Side-chain substitutions in a nanobody against NADH-quinone reductase subunit F

The target was bacterial Na(+)-translocating NADH-quinone reductase subunit F.

Target sequence: MIASIHFEDDQKTVQVEASQPLTKICDEHPASILFGCRSVACGTCLIEVMSGMDNLSPIKDEERILLDILVPDNPNLRLACQCVVQGDIRIRVAE

Starting nanobody, numbered sequentially along the chain: EVQLVESGGGLVQPGGSLRLSCAASGFTISDFRMSWVRQAPGKGLEWIGRIESSGEIKYNPSLESLVTISRDNSKNTLYLQMNSLRAEDTATYYCARWGADRYHGNPPDIYWGQGTTVTVSS

In silico complex, binder last:
Amino acid sequence: MIASIHFEDDQKTVQVEASQPLTKICDEHPASILFGCRSVACGTCLIEVMSGMDNLSPIKDEERILLDILVPDNPNLRLACQCVVQGDIRIRVAE
Amino acid sequence: EVQLVESGGGLVQPGGSLRLSCAASGFTISDFRMSWVRQAPGKGLEWIGRIESSGEIKYNPSLESLVTISRDNSKNTLYLQMNSLRAEDTATYYCARWGADRYHGNPPDIYWGQGTTVTVSS
């Protein structure tokens, strides 16, 4: 199954096999998303999911806790390093 | 080394105002997201607001009319102005650095200050 990822900041779309980590996708298809710790320790990979939130792997407790403490005002945010892409999404670097 | 030092806490009467400072060293505050968070005795952490690297500010809607976040990049310092203080604003106030805007050569870990305590009491 093919998933379409649109990187709003880069104005480009990438087609990949579904069930791929977003880290791997961005390593193979460079985009504006910045990765730091690749764990739930820095928040550098914060993205806004403009569409397709249901096409991302479920948020786990550590990620939820961090987002609730630091950015509870926007429910459309995820840490890109914690996402597995399972279908079409449109995303951008959070501001 | 990265350090965040909050100051300006203390005892204040209800209805009063207080300005807290968060002095940063070891990094440039405008390269990161900076947040204010507080913890009342016996309670969990409550988000107050943040300033983005760009300068955009977001507030907890329940506190927005009572607080103002600002930063002075020349002093590398983040501020929290609090007005019309009430007993329920008694808490330890923390600043945090997180979410780097670009690669800076070092891991961009979250750093917390030690906190400054505000007590609102008559």

All structures and effects on binding were computed, and none was measured in the laboratory.

The first candidate carried E56L in CDR2, where the nanobody's E56 lay close to another negative side chain, target E95. Predicted binding was improved. L56 packed against target E95, so the substitution probably relieved charge repulsion while providing a surface for contact. This candidate became the baseline.

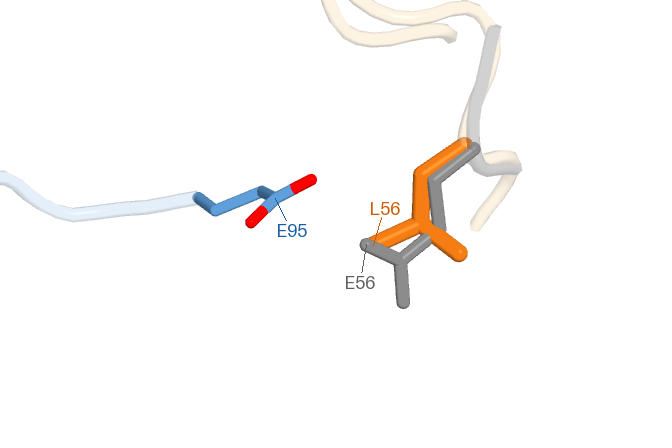
E56L beside target E95, with the old side chain in gray, the new one in orange and the target in blue. Here and below, any dashes link polar atoms that lie close in one sampled model; some don't hold up in repeat predictions, and the text doesn't count them.

P108Y replaced a CDR3 proline that rested against target G36 and C42. The candidate was a far poorer predicted binder than the baseline and was set aside. It could not be placed reliably on the target, so its contacts were unknown. Proline is compact and restrains the backbone, and tyrosine may have both loosened the loop and crowded the site.

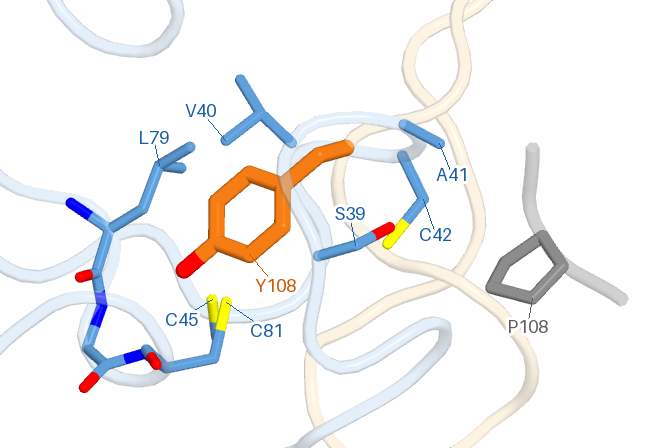
P108Y laid onto the earlier pose, with target residues including V40, A41, C42 and C45.

W98A shortened a CDR3 side chain that contacted target G43, L46, L70 and V71. Predicted binding was greatly reduced, and W98 was retained. No dependable model of the complex emerged. Alanine's methyl group presumably left uncovered the hydrophobic patch that the tryptophan ring had spanned.

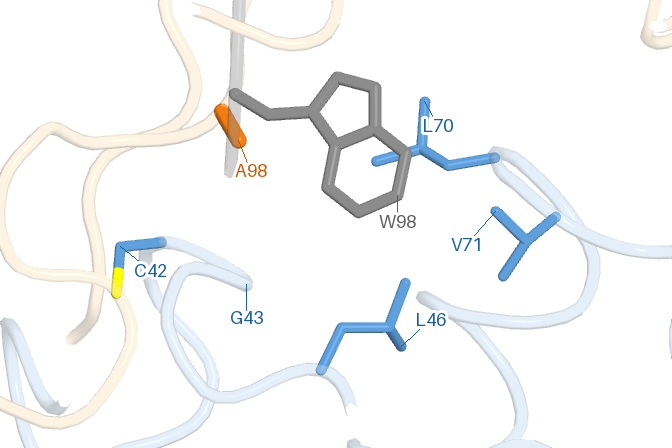
W98A overlaid on the earlier pose, among target C42, G43, L46, L70 and V71.

E52K+W98I changed the same tryptophan together with a CDR2 glutamate that lay against target E95. The pair came out far behind in the prediction and was dropped. Its binding geometry was uncertain. Lysine could in principle complement the target glutamate, whereas isoleucine lacks the broad face of an indole ring. Loss of W98 was a plausible cause, although the two effects were not separated.

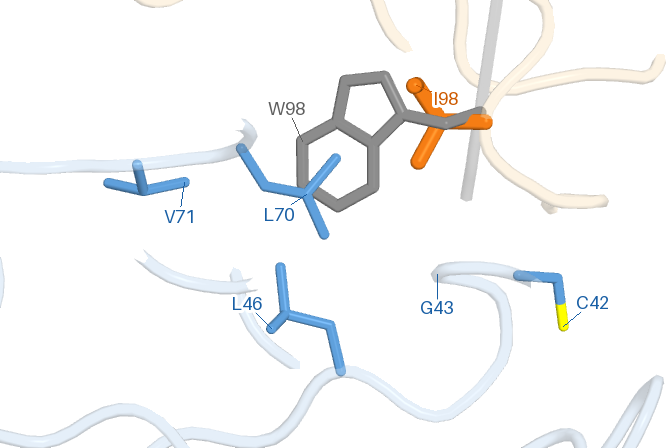
W98I with target C42, G43, L46, L70 and V71.

W98Y put a different aromatic residue in place of the tryptophan covering target G43, L46, L70 and V71. This was computed to be strongly unfavorable, and the baseline stood. The prediction did not settle on a bound arrangement. Tyrosine has a smaller ring system and ends in a polar hydroxyl, both of which may have suited this nonpolar patch poorly.

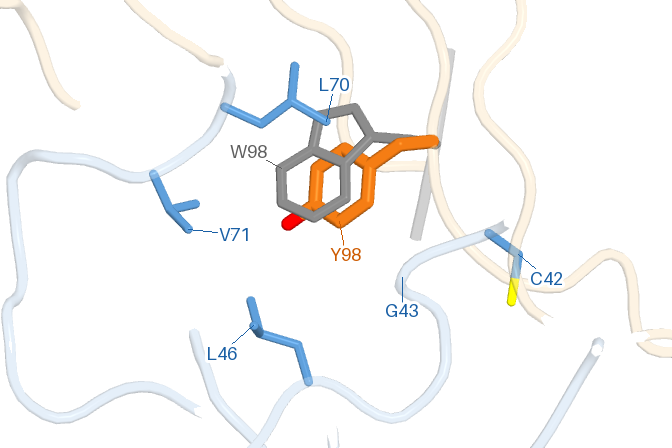
W98Y placed on the earlier pose, near target C42, G43, L46, L70 and V71.

Y103D altered a CDR3 tyrosine that only grazed target L34 in the baseline. Predicted binding was sharply reduced, so Y103 stayed. There was no trustworthy structure to inspect, and the slight original contact did not explain so large an effect. A charge may have been unwelcome beside the target leucine, or the ring may have supported the loop.

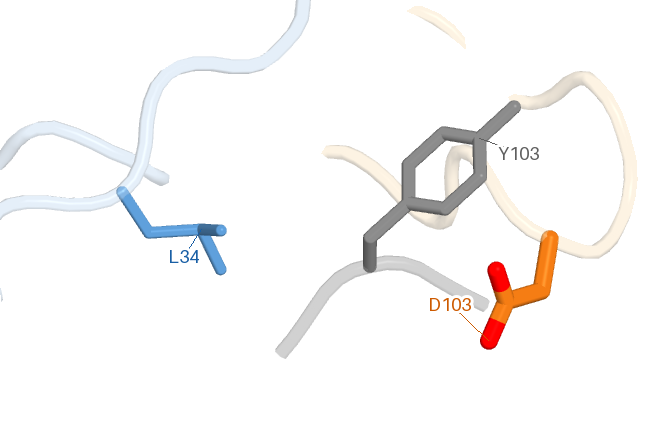
Y103D superimposed on the earlier pose, beside target L34.

A100I enlarged a CDR3 alanine whose backbone formed a hydrogen bond with target T44. The result was a much poorer predicted binder, which was not kept. Its position on the target was unresolved. Isoleucine branches close to the main chain, and that bulk might have kept the backbone from approaching its partner.

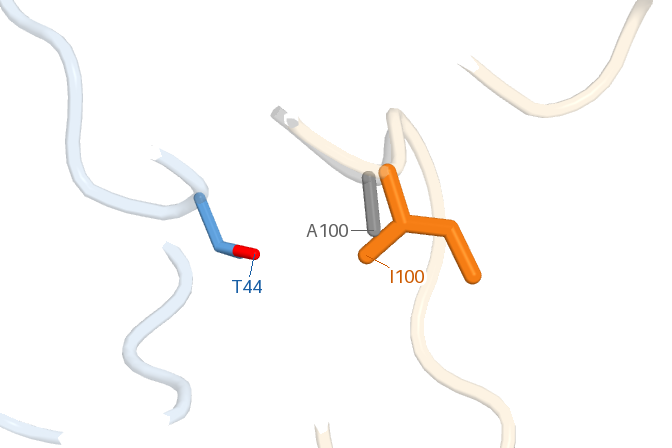
A100I next to target T44.

In CDR2, K58Y replaced a lysine at the edge of contact with target D73. The candidate fell far behind the baseline in the prediction, and K58 was kept. No reliable contacts could be assigned. Opposite charges attract even without close packing, so the lysine may have helped near this acidic residue, but its marginal contact left the cause unclear.

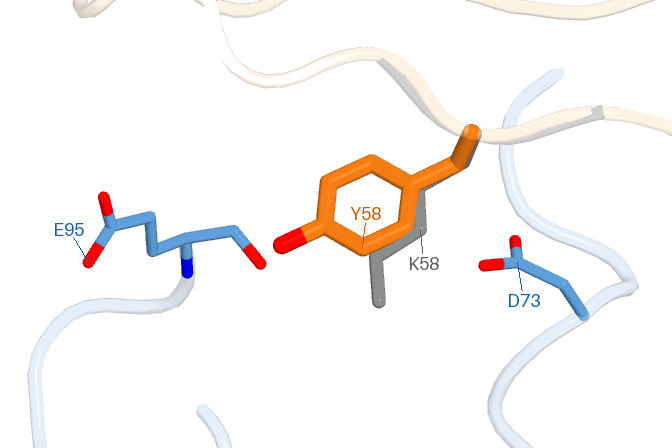
K58Y laid onto the earlier pose, with target D73 and E95.

W98L offered an aliphatic side chain to target G43, L46, L70 and V71, the partners of the CDR3 tryptophan. It was computed to be highly unfavorable and was discarded. The complex was poorly defined. Hydrophobic character alone was apparently insufficient, perhaps because leucine has neither the reach nor the flat surface of tryptophan.

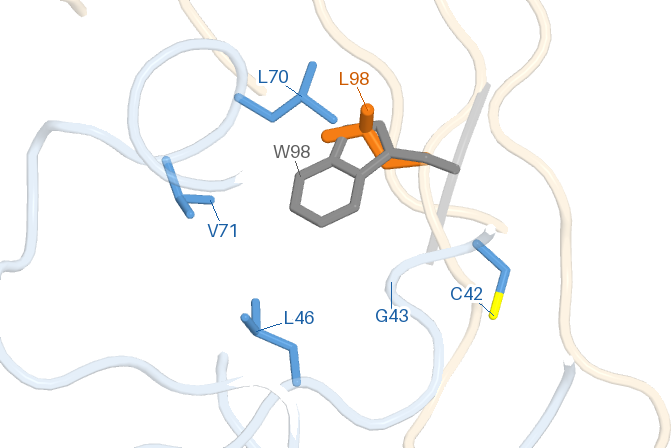
W98L overlaid on the earlier pose, among target C42, G43, L46, L70 and V71.

R102Y exchanged a CDR3 arginine that made only glancing contact with target L34. Predicted binding was much reduced, and the arginine remained. The variant had no convincing placement, and the old contact offered little explanation. R102 may have mattered through its charge or its influence on the shape of the loop.

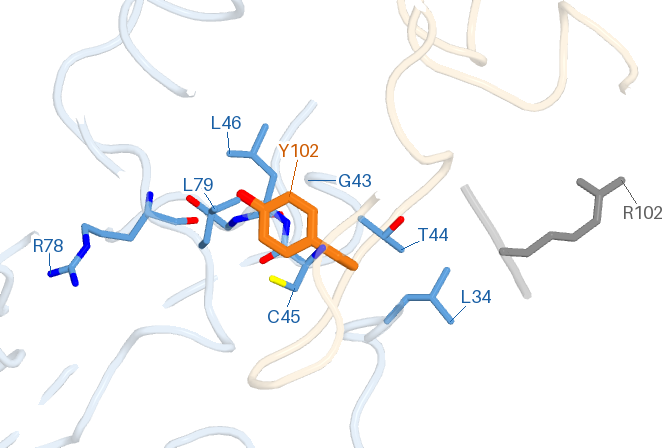
R102Y placed on the earlier pose, with target residues including L34, T44, L46 and R78.

R50N+D101G combined changes in two loops. R50 in CDR2 packed against target V71 and formed a salt bridge with target D73, while D101 in CDR3 just brushed target L34. This candidate was a far poorer predicted binder, and neither substitution was carried forward. Its interface could not be modelled with confidence. The short, neutral asparagine could not have preserved the salt bridge, but added flexibility from glycine might also have contributed.

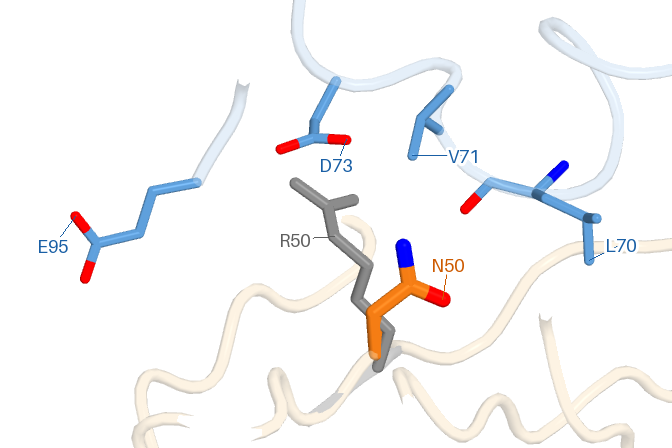
R50N superimposed on the earlier pose, near target L70, V71, D73 and E95.

L56N+R102W replaced the CDR2 leucine lying against target E95 and the CDR3 arginine skimming target L34. Together they were computed to be very unfavorable, leaving the baseline as it was. No clear binding mode was found. The result resembled that of R102Y, which suggested a cost to removing the arginine, although altered packing at nanobody position 56 could not be excluded.

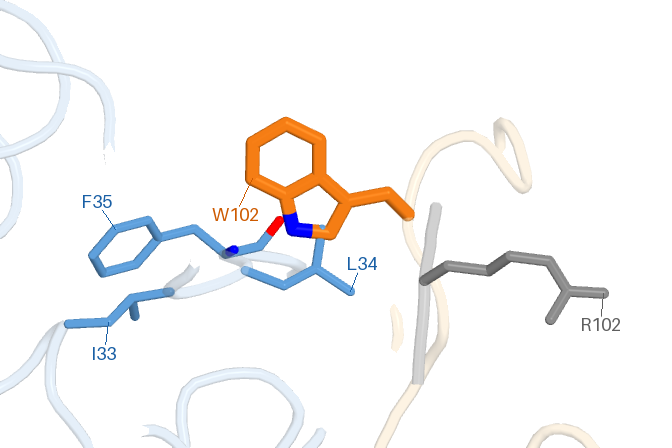
R102W laid onto the earlier pose, beside target I33, L34 and F35.

D109Y changed a CDR3 aspartate that scarcely reached target C37, A41 and C42. The candidate came out ahead in the prediction. Y109 packed against target C37 and A41, while elsewhere the hydrogen bond from nanobody S54 to target E95 disappeared. An aromatic ring probably suited these small, largely nonpolar residues better than a short charged group did. The baseline now carried E56L+D109Y.

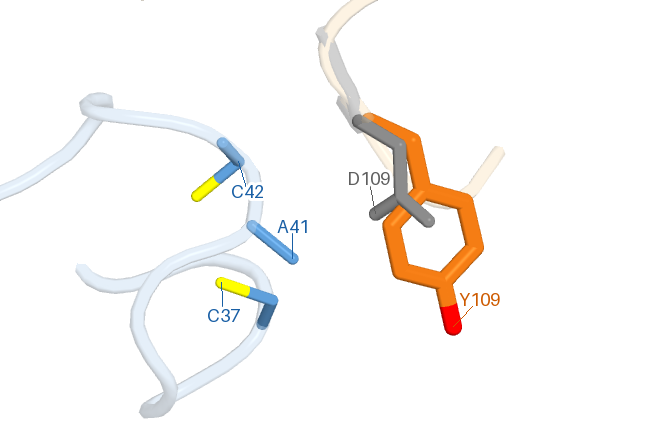
D109Y with target C37, A41 and C42.

W98Y+G99H altered neighboring CDR3 residues. W98 covered target G43, L46, L70 and V71, and G99 made a backbone-to-backbone hydrogen bond with target C42. Against the new baseline, predicted binding was greatly reduced, and both substitutions were abandoned. The bound orientation was uncertain. W98Y had already been costly alone, so this result said little about the histidine itself.

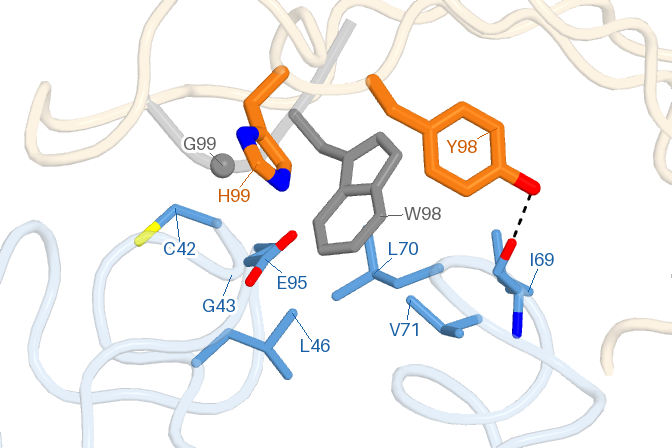
W98Y+G99H with target residues including C42, G43, L46, L70 and V71.

W98F placed a plain phenyl ring where tryptophan met target G43, L46, L70 and V71. The candidate was a poorer predicted binder and was not adopted. F98 still contacted target L70 and V71 but no longer packed against target G43 or L46, suggesting that the larger indole was needed to bridge the whole patch. The penalty was milder than for W98Y, possibly because there was no hydroxyl to bury, although the two were compared with different baselines.

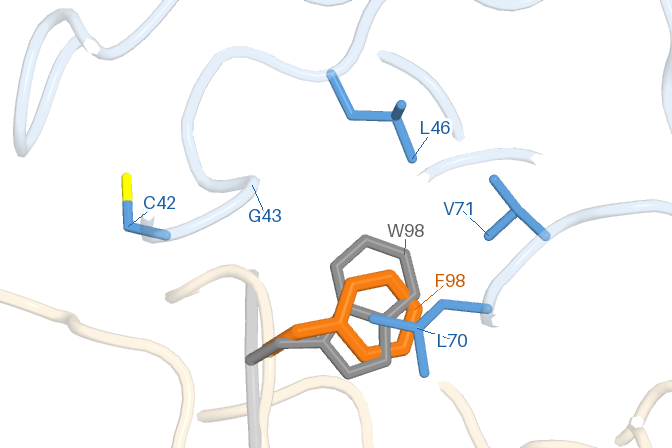
W98F among target C42, G43, L46, L70 and V71.

R50G+G99E removed the CDR2 arginine that engaged target V71 and D73, and added a side chain to the CDR3 glycine hydrogen-bonded to target C42. The combination came out far behind in the prediction and was set aside. It gave no dependable interface. Loss of the salt bridge, a charged group forced into a close backbone contact, or both could have been responsible.

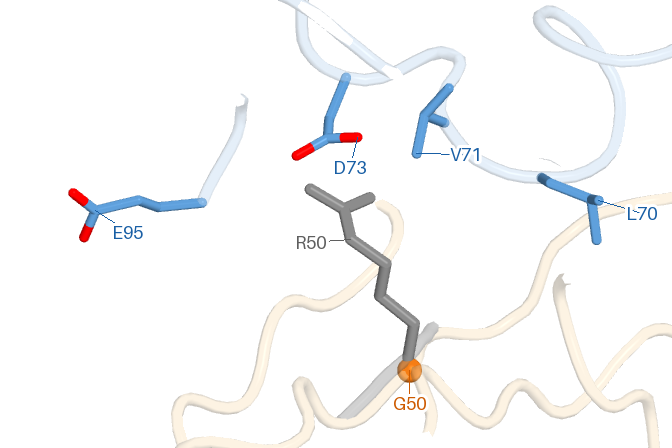
R50G overlaid on the earlier pose, with target L70, V71, D73 and E95.

G99S+D101G took one glycine out of CDR3 and introduced another. G99 had bonded to the backbone of target C42, and D101 had lightly touched target L34. The pair was computed to be strongly unfavorable, so the baseline was retained. New contacts could not be established. Position 99 may have required glycine's small size or unusual backbone angles, while glycine at 101 may have made the loop too mobile. Neither substitution was examined alone.

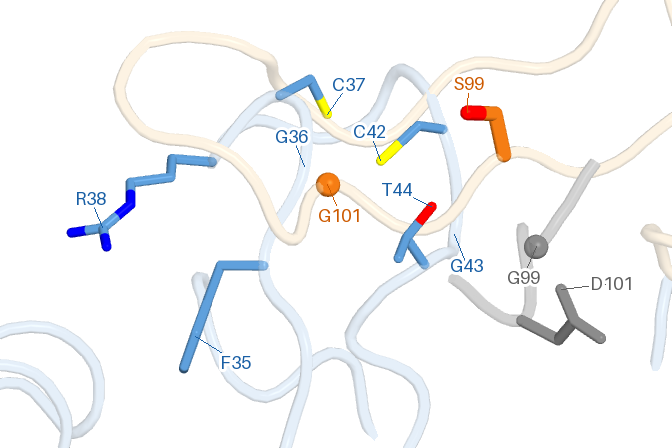
G99S+D101G placed on the earlier pose, with target residues including F35, G36, C42 and G43.

E52N+D101A neutralized two acidic nanobody residues, E52 against target E95 and D101 at the fringe of target L34. Predicted binding was greatly improved, and both substitutions entered the baseline. Local contacts changed little, as N52 still packed against target E95 and A101 hardly met target L34. In CDR1, however, R33 gained a hydrogen bond to the backbone of target E95. Less negative charge near an acidic part of the target may have allowed a better fit, but the gain could not be assigned to either substitution individually.

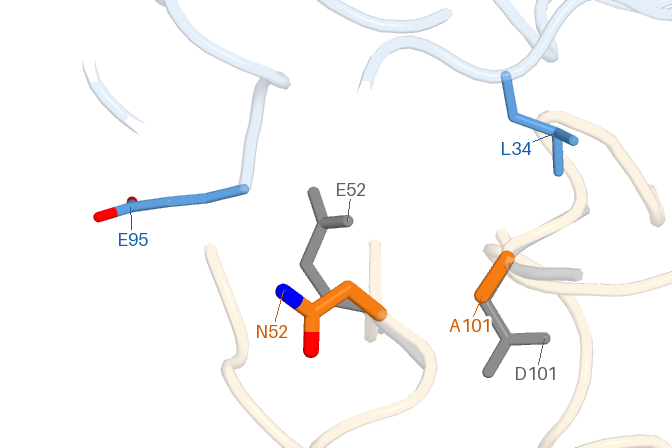
E52N+D101A with target L34 and E95.

A100P replaced the CDR3 alanine whose main chain was hydrogen-bonded to target T44. This candidate came out behind in the prediction, and A100 was kept. P100 packed against target T44 without the hydrogen bond, and nanobody Y109 lost its packing against target C37. Proline lacks a backbone NH and restricts the chain, so it probably disturbed both the local bond and the seating of the loop. Together with A100I, this suggested that the position tolerated little interference with its backbone.

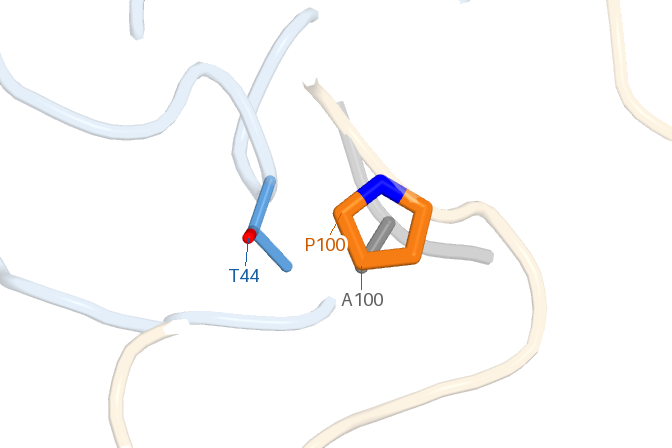
A100P beside target T44.

The best design overall carried E52N+E56L+D101A+D109Y. It was a far better predicted binder than the starting nanobody, and its interface was modelled with confidence.

Final sequence: EVQLVESGGGLVQPGGSLRLSCAASGFTISDFRMSWVRQAPGKGLEWIGRINSSGLIKYNPSLESLVTISRDNSKNTLYLQMNSLRAEDTATYYCARWGAARYHGNPPYIYWGQGTTVTVSS

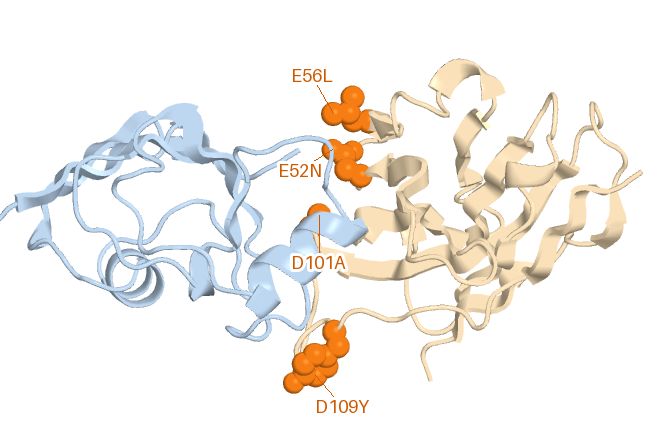
The whole final complex, with the target in pale blue, the nanobody in pale orange and the side chains that differ from the start as orange spheres.

For this target, the predictions favored a binder built around a broad hydrophobic contact. Nanobody W98 spanned target G43, L46, L70 and V71, and no replacement tried matched it. Framework residues L45, W47 and W112 extended the contact over target I69 and L70, with W47 also reaching target P72 and D73. I110 in CDR3 packed against target A41, C42 and L66 and bonded to the backbone of target A41. These supporting positions were never varied, so their value was inferred from the modelled structure alone.

Elsewhere in CDR3, the predictions favored small residues where the backbone met the target, namely G99 at target C42 and A100 at target T44, although G99 was changed only in combinations. They also favored the compact P108 against target G36 and aromatic rings on either side of it. Y109 covered target C37 and A41, and in the final complex Y103 lay against target L34, F35 and G36 and hydrogen-bonded to the backbone of target F35.

Near the acidic target residues D73 and E95, the preferred design kept R50 for its salt bridge to the former, placed neutral N52 and L56 against the latter, and used R33 to bond to the backbone of target A94 and E95. The predictions argued against negative charge facing target E95, a smaller side chain at nanobody position 98, bulk or proline at 100, and a large ring at 108. They also favored keeping nanobody K58, R102 and Y103, since the replacements tried there were computed to be very costly even when the original contacts looked slight.